Swapping residues in an antibody Fv against a rubrerythrin protein

The target is a rubrerythrin diiron-binding domain-containing protein from Eubacteriales.

Target (residues written without a prefix): METSVPQKLEVYINAELEKAALYRELAKIAPSETARKILLEFANDGQFHLDEFKRIYRSMTGNSYNPEVQPVYLTKPYQDILGKLVLDESGDFRKYEEQYLDTSQNSPLKNAYYRAKTDSNVHALRLLYLLSE

Starting Fv (heavy chain H:, light chain L:, each numbered sequentially): VH: EVQLVQSGAEVKKPGASVKVSCKASGYTFTTDIIYWVRQAPGQGLEWIGEIDPYLKFGNFNEKFKSRATLTVDTSTSTAYLELSSLRSEDTAVYYCARDNIWEYWGQGTLVTVSS VL: DIQMTQSPSSLSASVGDRVTITCKASQNVAKDLAWFQQKPGKAPKGLIRSASTLDSGVPSRFSGSGSGTDFTLTISSLQPEDFATYYCQQRFTVPLTFGQGTKVEIK

The predicted pose of the binder on its target:
């Protein structure tokens, strides 16, 4: 069986929620004001994307999808976490790009994928910037 | 600039139907859900329903489901609310809105139902 | 249907006052709550989504908090343009329902 659009949205909502929570925790230990502001921006972007996915999910199913928020504990050094996030964000760009291309016409869903893929790419670039400083 | 421009005020008799239009501009019409809300004089806000302009599928408040029809015309970027079997308690300002983080509302359309 | 109850139904305040409006849902709506501002003769304007996220262009004196059934809108220092009626709306399940409104009047 192919995964339904609502089932895919549940996965993406979970992922964006976890990522936003992680960026908020990283911002608390950021080594500079510039790093703190960038990481908070990424958290806000993740919240925006999960809100878009939740809106579409509700329009399709009649109900909002509200997974439990798990606590985030930073168990590795800050720079190691950023390094992993470069790979995760660039992977998310390709994941959302694939979904964007699979959505055949302009729609709320296609637009949500476009914004999510674009921001994932920008996030990966800015994480590299933070690592080079 | 995003705009939602609604049709003008209507006066109807009980039992009639009304069709309110909501013309969108300044964005790609099919990218956002359009929803409809009404407000009776001196009263609060009541959600009527919503429509996905691409899928032409929507959700309705069950209170209106038998009497309300939501449609879109993508060639004119226009959403429509049709409400049939009008009663005096349907007298209200009817609003369309774009469901987005940049939420925009139409200016409202007064529908008066009186005999 | 989920009922949304706002308190107070009206209040009088002066410019510079801190204003707090509450919204209670009849069942858990997670953080799927929005706040709107409406001035007489005008359409509603979005202020807050997802309980605490300010909409674009909304002044930082507005803030929202809460989760589950109890939510609060706060205006930290009331301005002349803030005299309006405020509505909460749950976006957890259809039909989407509004509170009855809170009118903020000049004292």
């Amino acid at each position: 069986m192919e995964t339904s659009v609502p089932q895919k949205l549940e996965v993406y909502i979970n992922a964006e929620l976890e990522k936003a929570a992680l960026y908020r925790e990283l911002a608390k230990i950021a080594p500079s004001e510039t790093a703190r502001k960038i990481l908070l921006e990424f958290a806000n972007d993740g919240q925006f994307h999960l809100d878009e996915f939740k809106r579409i999910y509700r329009s399709m199913t009649g109900n909002s999808y509200n997974p439990e928020v798990q606590p985030v504990y930073l168990t590795k050094p800050y720079q190691d976490i950023l390094g992993k996030l470069v790979l995760d964000e660039s992977g998310d760009f390709r994941k959302y790009e694939e979904q964007y291309l699979d959505t055949s016409q302009n729609s709320p869903l296609k637009n949500a994928y476009y914004r999510a893929k674009t921001d994932s790419n920008v996030h990966a670039l800015r994480l590299l910037y933070l690592l080079s400083e | 600039e995003v705009q939602l421009v609604q049709s003008g005020a209507e006066v109807k008799k009980p039992g009639a139907s009304v069709k309110v239009s909501c013309k969108a501009s300044g964005y790609t019409f099919t990218t956002d859900i359009i929803y409809w809300v009404r407000q009776a004089p001196g009263q609060g806000l009541e959600w009527i329903g919503e429509i996905d302009p691409y899928l032409k599928f929507g959700n309705f408040n069950e209170k209106f489901k038998s009497r309300a029809t939501l449609t879109v015309d993508t060639s004119t970027s226009t959403a429509y609310l049709e409400l049939s079997s009008l009663r005096s308690e349907d007298t209200a300002v009817y609003y369309c809105a774009r469901d987005n983080i940049w939420e925009y509302w139409g200016q409202g359309t007064l529908v008066t139902v009186s005999s | 249907d989920i009922q949304m109850t706002q308190s107070p139904s009206s209040l009088s305040a002066s410019v510079g006052d801190r204003v707090t409006i509450t919204c209670k849902a009849s069942q858990n709506v997670a953080k799927d709550l929005a706040w709107f501002q409406q001035k007489p003769g005008k359409a509603p304007k979005g202020l807050i989504r997802s309980a605490s996220t300010l909409d674009s262009g909304v002044p930082s004196r507005f803030s929202g908090s809460g989760s589950g059934t109890d939510f609060t809108l706060t205006i930290s220092s009331l301005q002349p343009e803030d005299f309006a009626t405020y509505y909460c709306q749950q976006r957890f399940t259809v039909p989407l329902t509004f509170g009855q409104g809170t009118k903020v009047e000049i004292k």

All structures here are computed models, so read every effect on binding as a prediction rather than a measurement.

Design 1. L:F92K changes a CDR-L3 residue that pairs backbone to backbone with S64 and rests against N66. Swap in the lysine and the binder ends up stronger in the prediction, becoming the current lead. L:K92 keeps the pairing and adds a hydrogen bond to the S64 backbone. The pose also shifts: H:T28, H:T30 and H:T31 leave N106 and N111, while H:T30, H:T31 and H:D52 engage R55. Either the extra bond or the new seating could explain the gain.

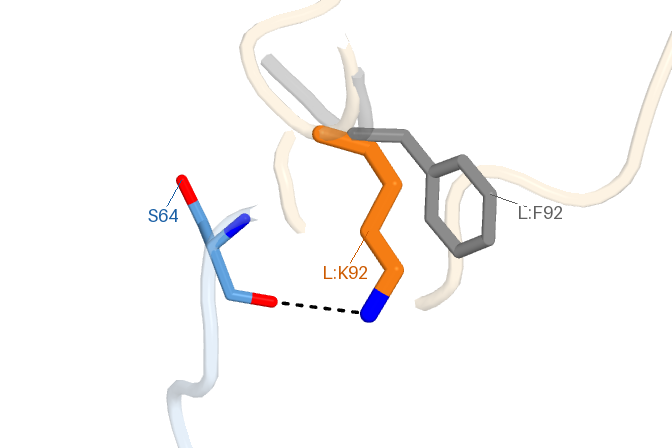
L:F92K beside S64, with the old binder laid onto the new pose; in the close-ups, old side chains are gray, new ones orange and target residues blue. Only one of the repeated predictions is pictured each time, with dashes for its possible hydrogen bonds; the description keeps to bonds found in a majority of the models.

Design 2. H:L55F/H:N59K alters CDR-H2, where the leucine packs against I56 and P108 and the asparagine grazes R58, S59 and G62. The mutant's predicted target binding is greatly diminished, and the current lead stays. No reliable pose emerges. A lysine near R58 could be repelled, but the two swaps cannot be judged separately.

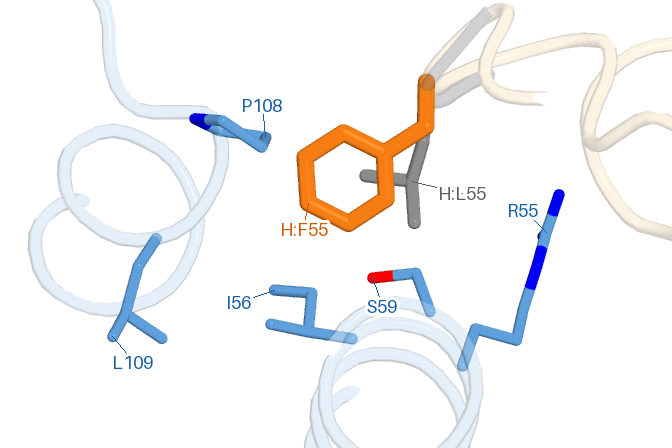
H:L55F near R55, I56 and P108, with the variant laid onto the earlier design's pose.

Design 3. L:K31H/L:K92S replaces the CDR-L1 lysine that forms a salt bridge with E68 and the lysine bonded to S64. Predicted affinity following these swaps turns out lower, so both are dropped. The Fv sits differently, with L:H31 against Q47 and L:S92 only brushing S64 and N66. Giving up two polar anchors together probably loosens the light chain's hold.

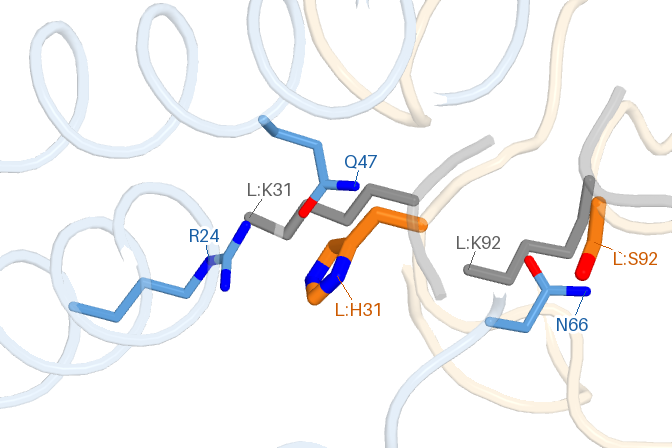
L:K31H/L:K92S with R24, Q47 and N66, the old binder laid onto the new pose.

Design 4. L:T93L replaces a CDR-L3 threonine that hydrogen-bonds to N63. Swap in leucine and the modeled binder ends up far weaker, leaving the current lead in place. The model cannot settle on a pose. Leucine is larger and has no hydroxyl, so it likely suits this polar target loop poorly.

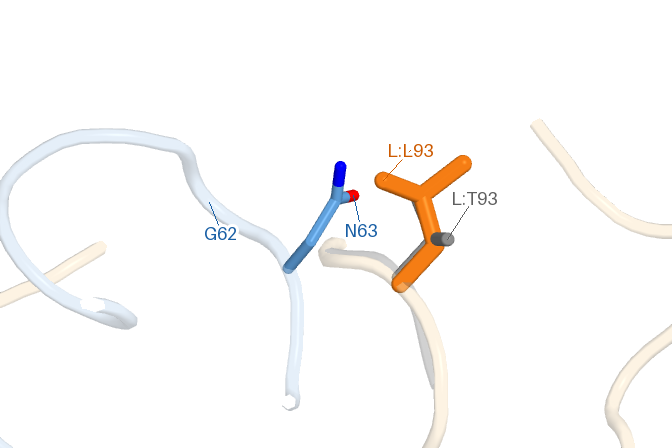
L:T93L next to G62 and N63.

Design 5. L:R91Q/L:L96D changes two CDR-L3 residues: the arginine bonds to S64 through its backbone, and the leucine makes only glancing contact with R58. This mutant shows enhanced target binding in the model and becomes the current lead. L:Q91 keeps the backbone bond and L:D96 forms a salt bridge with R58, although H:T30 loses its bond to R55. The new charge pair is a plausible cause, but removing the positive charge at L:91 may also help.

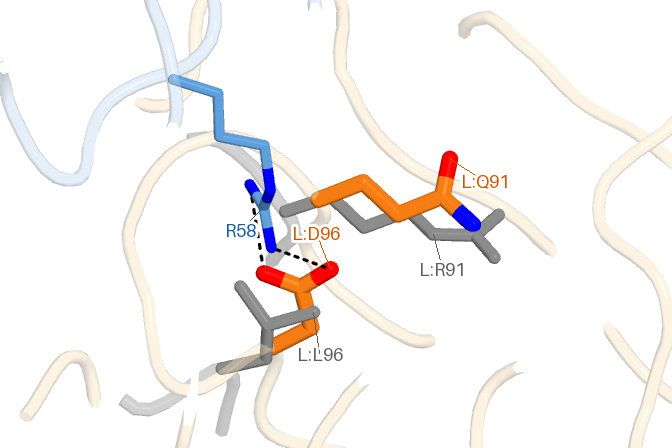
L:R91Q/L:L96D with R58.

Design 6. H:D52S/H:Y54R/H:L55F reworks CDR-H2. The aspartate forms a salt bridge with R55, the tyrosine packs against and hydrogen-bonds to R115, and the leucine lies on R55, I56 and P108. Computed affinity following the swaps turns out essentially unchanged, and the current lead is kept. H:S52 has no lasting contact. H:R54 pairs with E52 and touches F48, but sits near the like-charged R115, while H:F55 covers E52, I56 and P108. One salt bridge may simply compensate for the other. Phenylalanine can evidently fit at H:55, which casts more suspicion on H:N59K in design 2.

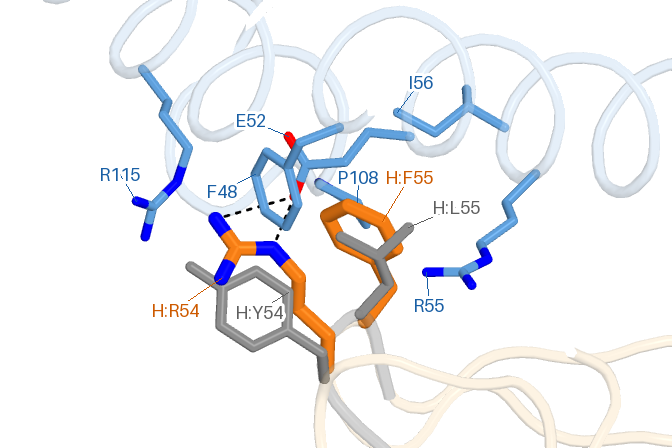
H:Y54R/H:L55F among F48, E52, R55, I56, P108 and R115.

Design 7. H:I33P changes a CDR-H1 residue packed against R55. Swap in proline and the binder is predicted to bind much like the current lead, which stays. Proline also packs against R55, suggesting that a compact nonpolar residue is enough here. Elsewhere H:N59 comes to rest on S59, while the H:Y54 hydrogen bond to R115 and the L:K31 salt bridge to E68 disappear at little net cost.

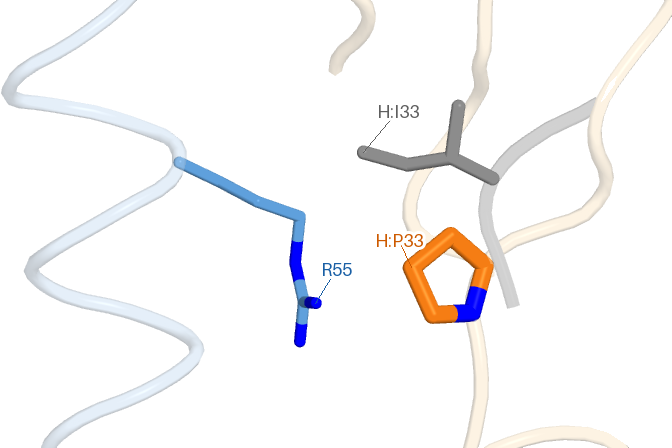
H:I33P beside R55.

Design 8. H:F57Y/L:D32N/L:T93D touches three loops. The CDR-H2 phenylalanine packs on S59 and P108, the CDR-L1 aspartate contacts and hydrogen-bonds to N66, and the threonine bonds to N63. The mutant's modeled target binding is sharply diminished, and it is set aside. H:Y57 retains only S59, L:N32 keeps the N66 bond, and L:D93 merely skims G62 and N63. H:T30 regains R55, but L:K92 loses its extra bond to S64. A weakened grip on the target loop would agree with design 4, though no single swap can be blamed.

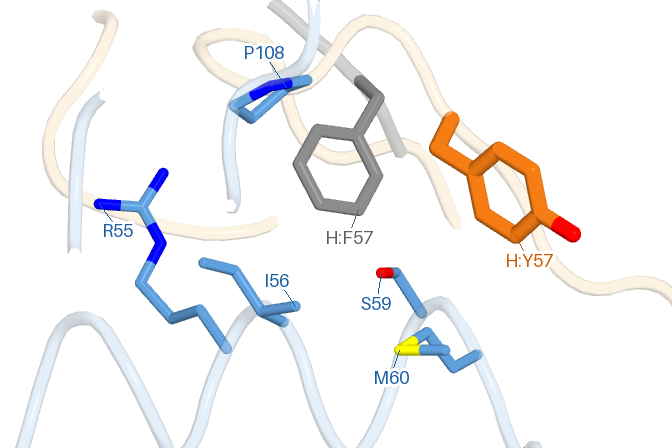
H:F57Y near S59, M60 and P108.

Design 9. H:I33T/H:F57Y/L:K31N/L:D96N replaces residues that pack on R55, pack on S59 and P108, pair with E68 and pair with R58, respectively. Predicted affinity following these swaps turns out far lower, so the current lead holds. There is no trustworthy pose to inspect. Neutralizing two salt bridges is a reasonable explanation, although H:F57Y is also shared with the large drop in design 8.

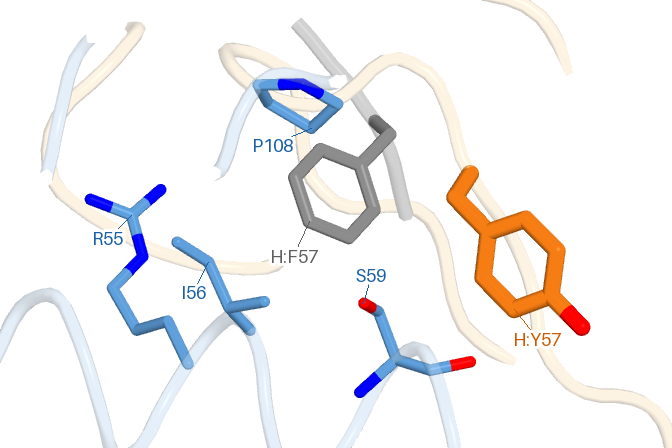
H:F57Y with R55, I56, S59 and P108.

Design 10. H:Y54R/H:N100S/L:D55Q/L:D96L replaces the tyrosine on R115 and the aspartate paired with R58, plus H:N100 in CDR-H3 and L:D55 in CDR-L2, neither of which steadily touches the target. Swap in all four and the binder ends up weaker by prediction, so none is kept. H:R54 pairs with E52 but approaches the like-charged R55, and H:S100 and L:Q55 remain out of contact. L:L96 hardly reaches R58, and L:K31 loses its salt bridge to E68. Since H:Y54R was tolerated in design 6, the missing R58 pair is the likelier cost.

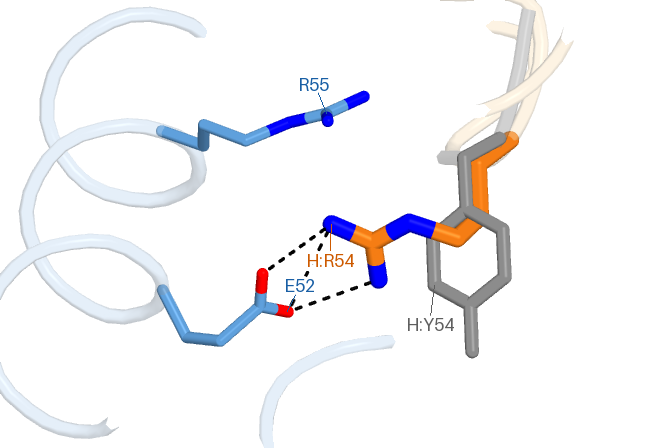
H:Y54R with E52 and R55, the old binder laid onto the new pose.

Design 11. L:K92H replaces the lysine that holds the S64 backbone through two hydrogen bonds. The mutant's computed target binding is severely diminished, and the current lead is unchanged. No convincing pose forms. Histidine may lack the reach and dependable charge that let lysine bond to the backbone. Bulk alone is an unlikely cause, since the starting phenylalanine fits here.

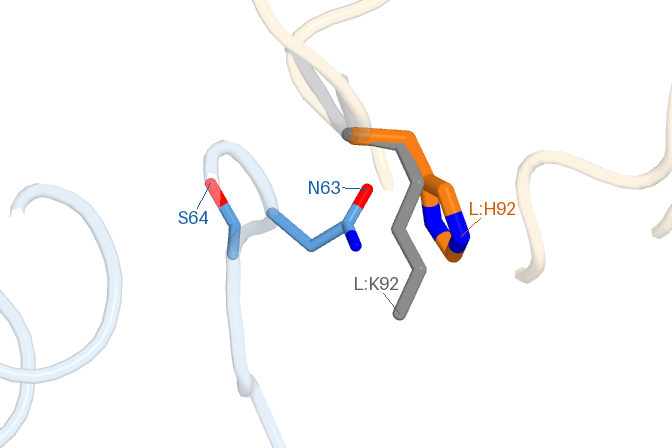
L:K92H near N63 and S64, with the variant laid onto the earlier design's pose.

Design 12. H:F57T/H:N59T replaces the ring lying on S59 and P108 and the asparagine lightly touching R58 and S59. Modeled affinity following the pair turns out lower, and neither is carried forward. In a different pose, H:T57 hydrogen-bonds to the S59 backbone and H:T59 just brushes R58. The new bond apparently does not make up for the changed seating, but which swap is responsible is unclear.

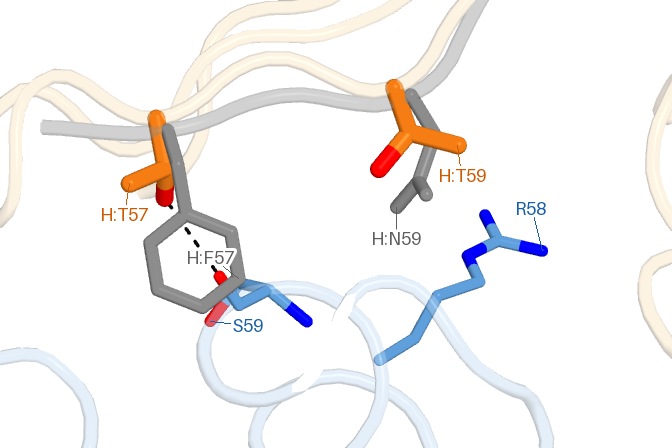
H:F57T/H:N59T with R58 and S59, the old binder laid onto the new pose.

Design 13. H:L55V/H:N59Q/L:D96G changes the leucine on R55, I56 and P108, the asparagine at the edge of R58 and S59, and the acidic partner of R58. Swap these in and the result is expected to be a weaker binder, so the current lead remains. The shorter H:V55 reaches only P108, and L:G96 loses steady contact altogether. H:Q59 bonds to the R58 backbone, L:Q91 also bonds to R58, and H:T30 and H:Y54 engage R55. These additions seem unable to replace the lost packing and salt bridge.

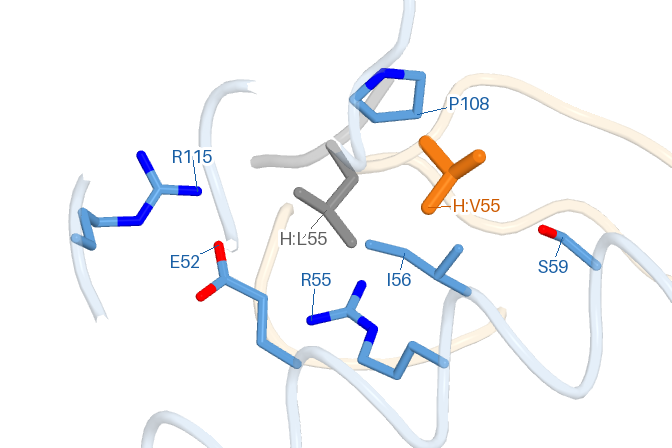
H:L55V among R55, I56, S59 and P108.

Design 14. H:I33P/H:Y54K/H:W102D replaces the isoleucine on R55, the tyrosine on R115 and a CDR-H3 tryptophan with no persistent target contact. This mutant's predicted target binding is enhanced, making it the current lead. H:K54 forms a salt bridge with E52 despite the nearby positive R115. H:P33 only grazes R55, and H:D102 stays out of contact. Proline alone was neutral in design 7, which points toward the other swaps. Yet arginine at H:54 also reached E52 in designs that did not improve, so the salt bridge may not be the whole explanation.

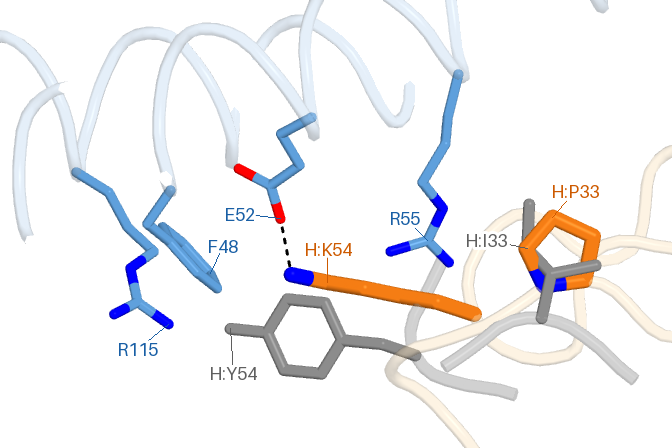
H:I33P/H:Y54K with F48, E52, R55 and R115.

Design 15. H:K56L/H:F57A/L:D55Q/L:T93S changes two residues without steady contacts, H:K56 and L:D55, along with the phenylalanine on S59 and the threonine bonded to N63. Predicted affinity following these swaps turns out higher, and this becomes the current lead. L:S93 preserves the N63 bond, as leucine and aspartate did not, suggesting that a small hydroxyl side chain is what matters. H:A57 scarcely meets S59, so the ring appears dispensable here, and H:L56 and L:Q55 make no lasting contact. The contacts do not explain the gain.

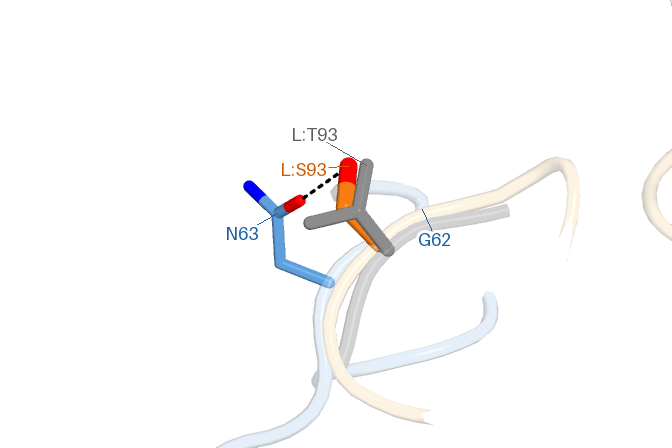
L:T93S beside G62 and N63.

Design 15 is the best overall, predicted to bind far better than the starting Fv and with a confidently modeled interface. It carries H:I33P/H:Y54K/H:K56L/H:F57A/H:W102D and L:D55Q/L:R91Q/L:F92K/L:T93S/L:L96D.

Final Fv: VH: EVQLVQSGAEVKKPGASVKVSCKASGYTFTTDPIYWVRQAPGQGLEWIGEIDPKLLAGNFNEKFKSRATLTVDTSTSTAYLELSSLRSEDTAVYYCARDNIDEYWGQGTLVTVSS VL: DIQMTQSPSSLSASVGDRVTITCKASQNVAKDLAWFQQKPGKAPKGLIRSASTLQSGVPSRFSGSGSGTDFTLTISSLQPEDFATYYCQQQKSVPDTFGQGTKVEIK

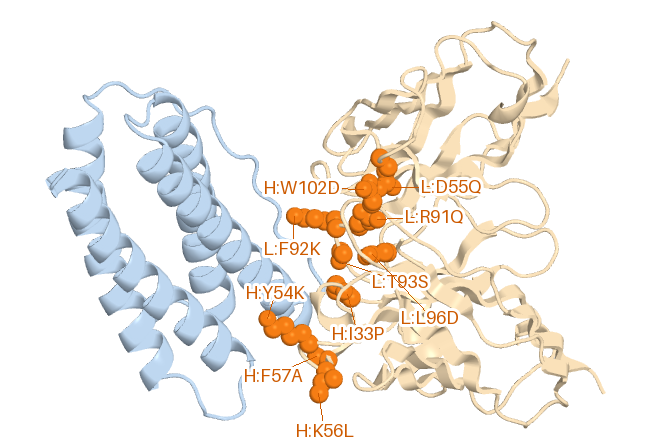
The whole final complex, with the target pale blue, the binder pale orange and side chains that differ from the start as orange spheres.

Along the target's helical face, the predictions favor complementary charges. Acidic H:E50 and L:D96 pair with R58, H:D52 pairs with R55, and basic H:K54 meets E52. The backbones of H:T30 and H:T31 also hold R55, while H:L55 supplies a nonpolar side chain long enough to span I56 and P108.

Along the target loop from G62 to E68, they favor polar side chains and backbone pairing. L:V94 pairs with G62, and L:Q91 and L:K92 bond to S64, with lysine the best residue tried at L:92. Serine or threonine at L:93 serves N63, L:D32 bonds to N66, and L:K31 meets E68.

The clearest things to avoid are leucine at L:93 and histidine at L:92, each a large predicted loss on its own. Removing the acid at L:96, replacing L:K31 or H:N59, and placing tyrosine at H:57 also repeatedly accompany weaker predicted binding, though only in combination with other swaps.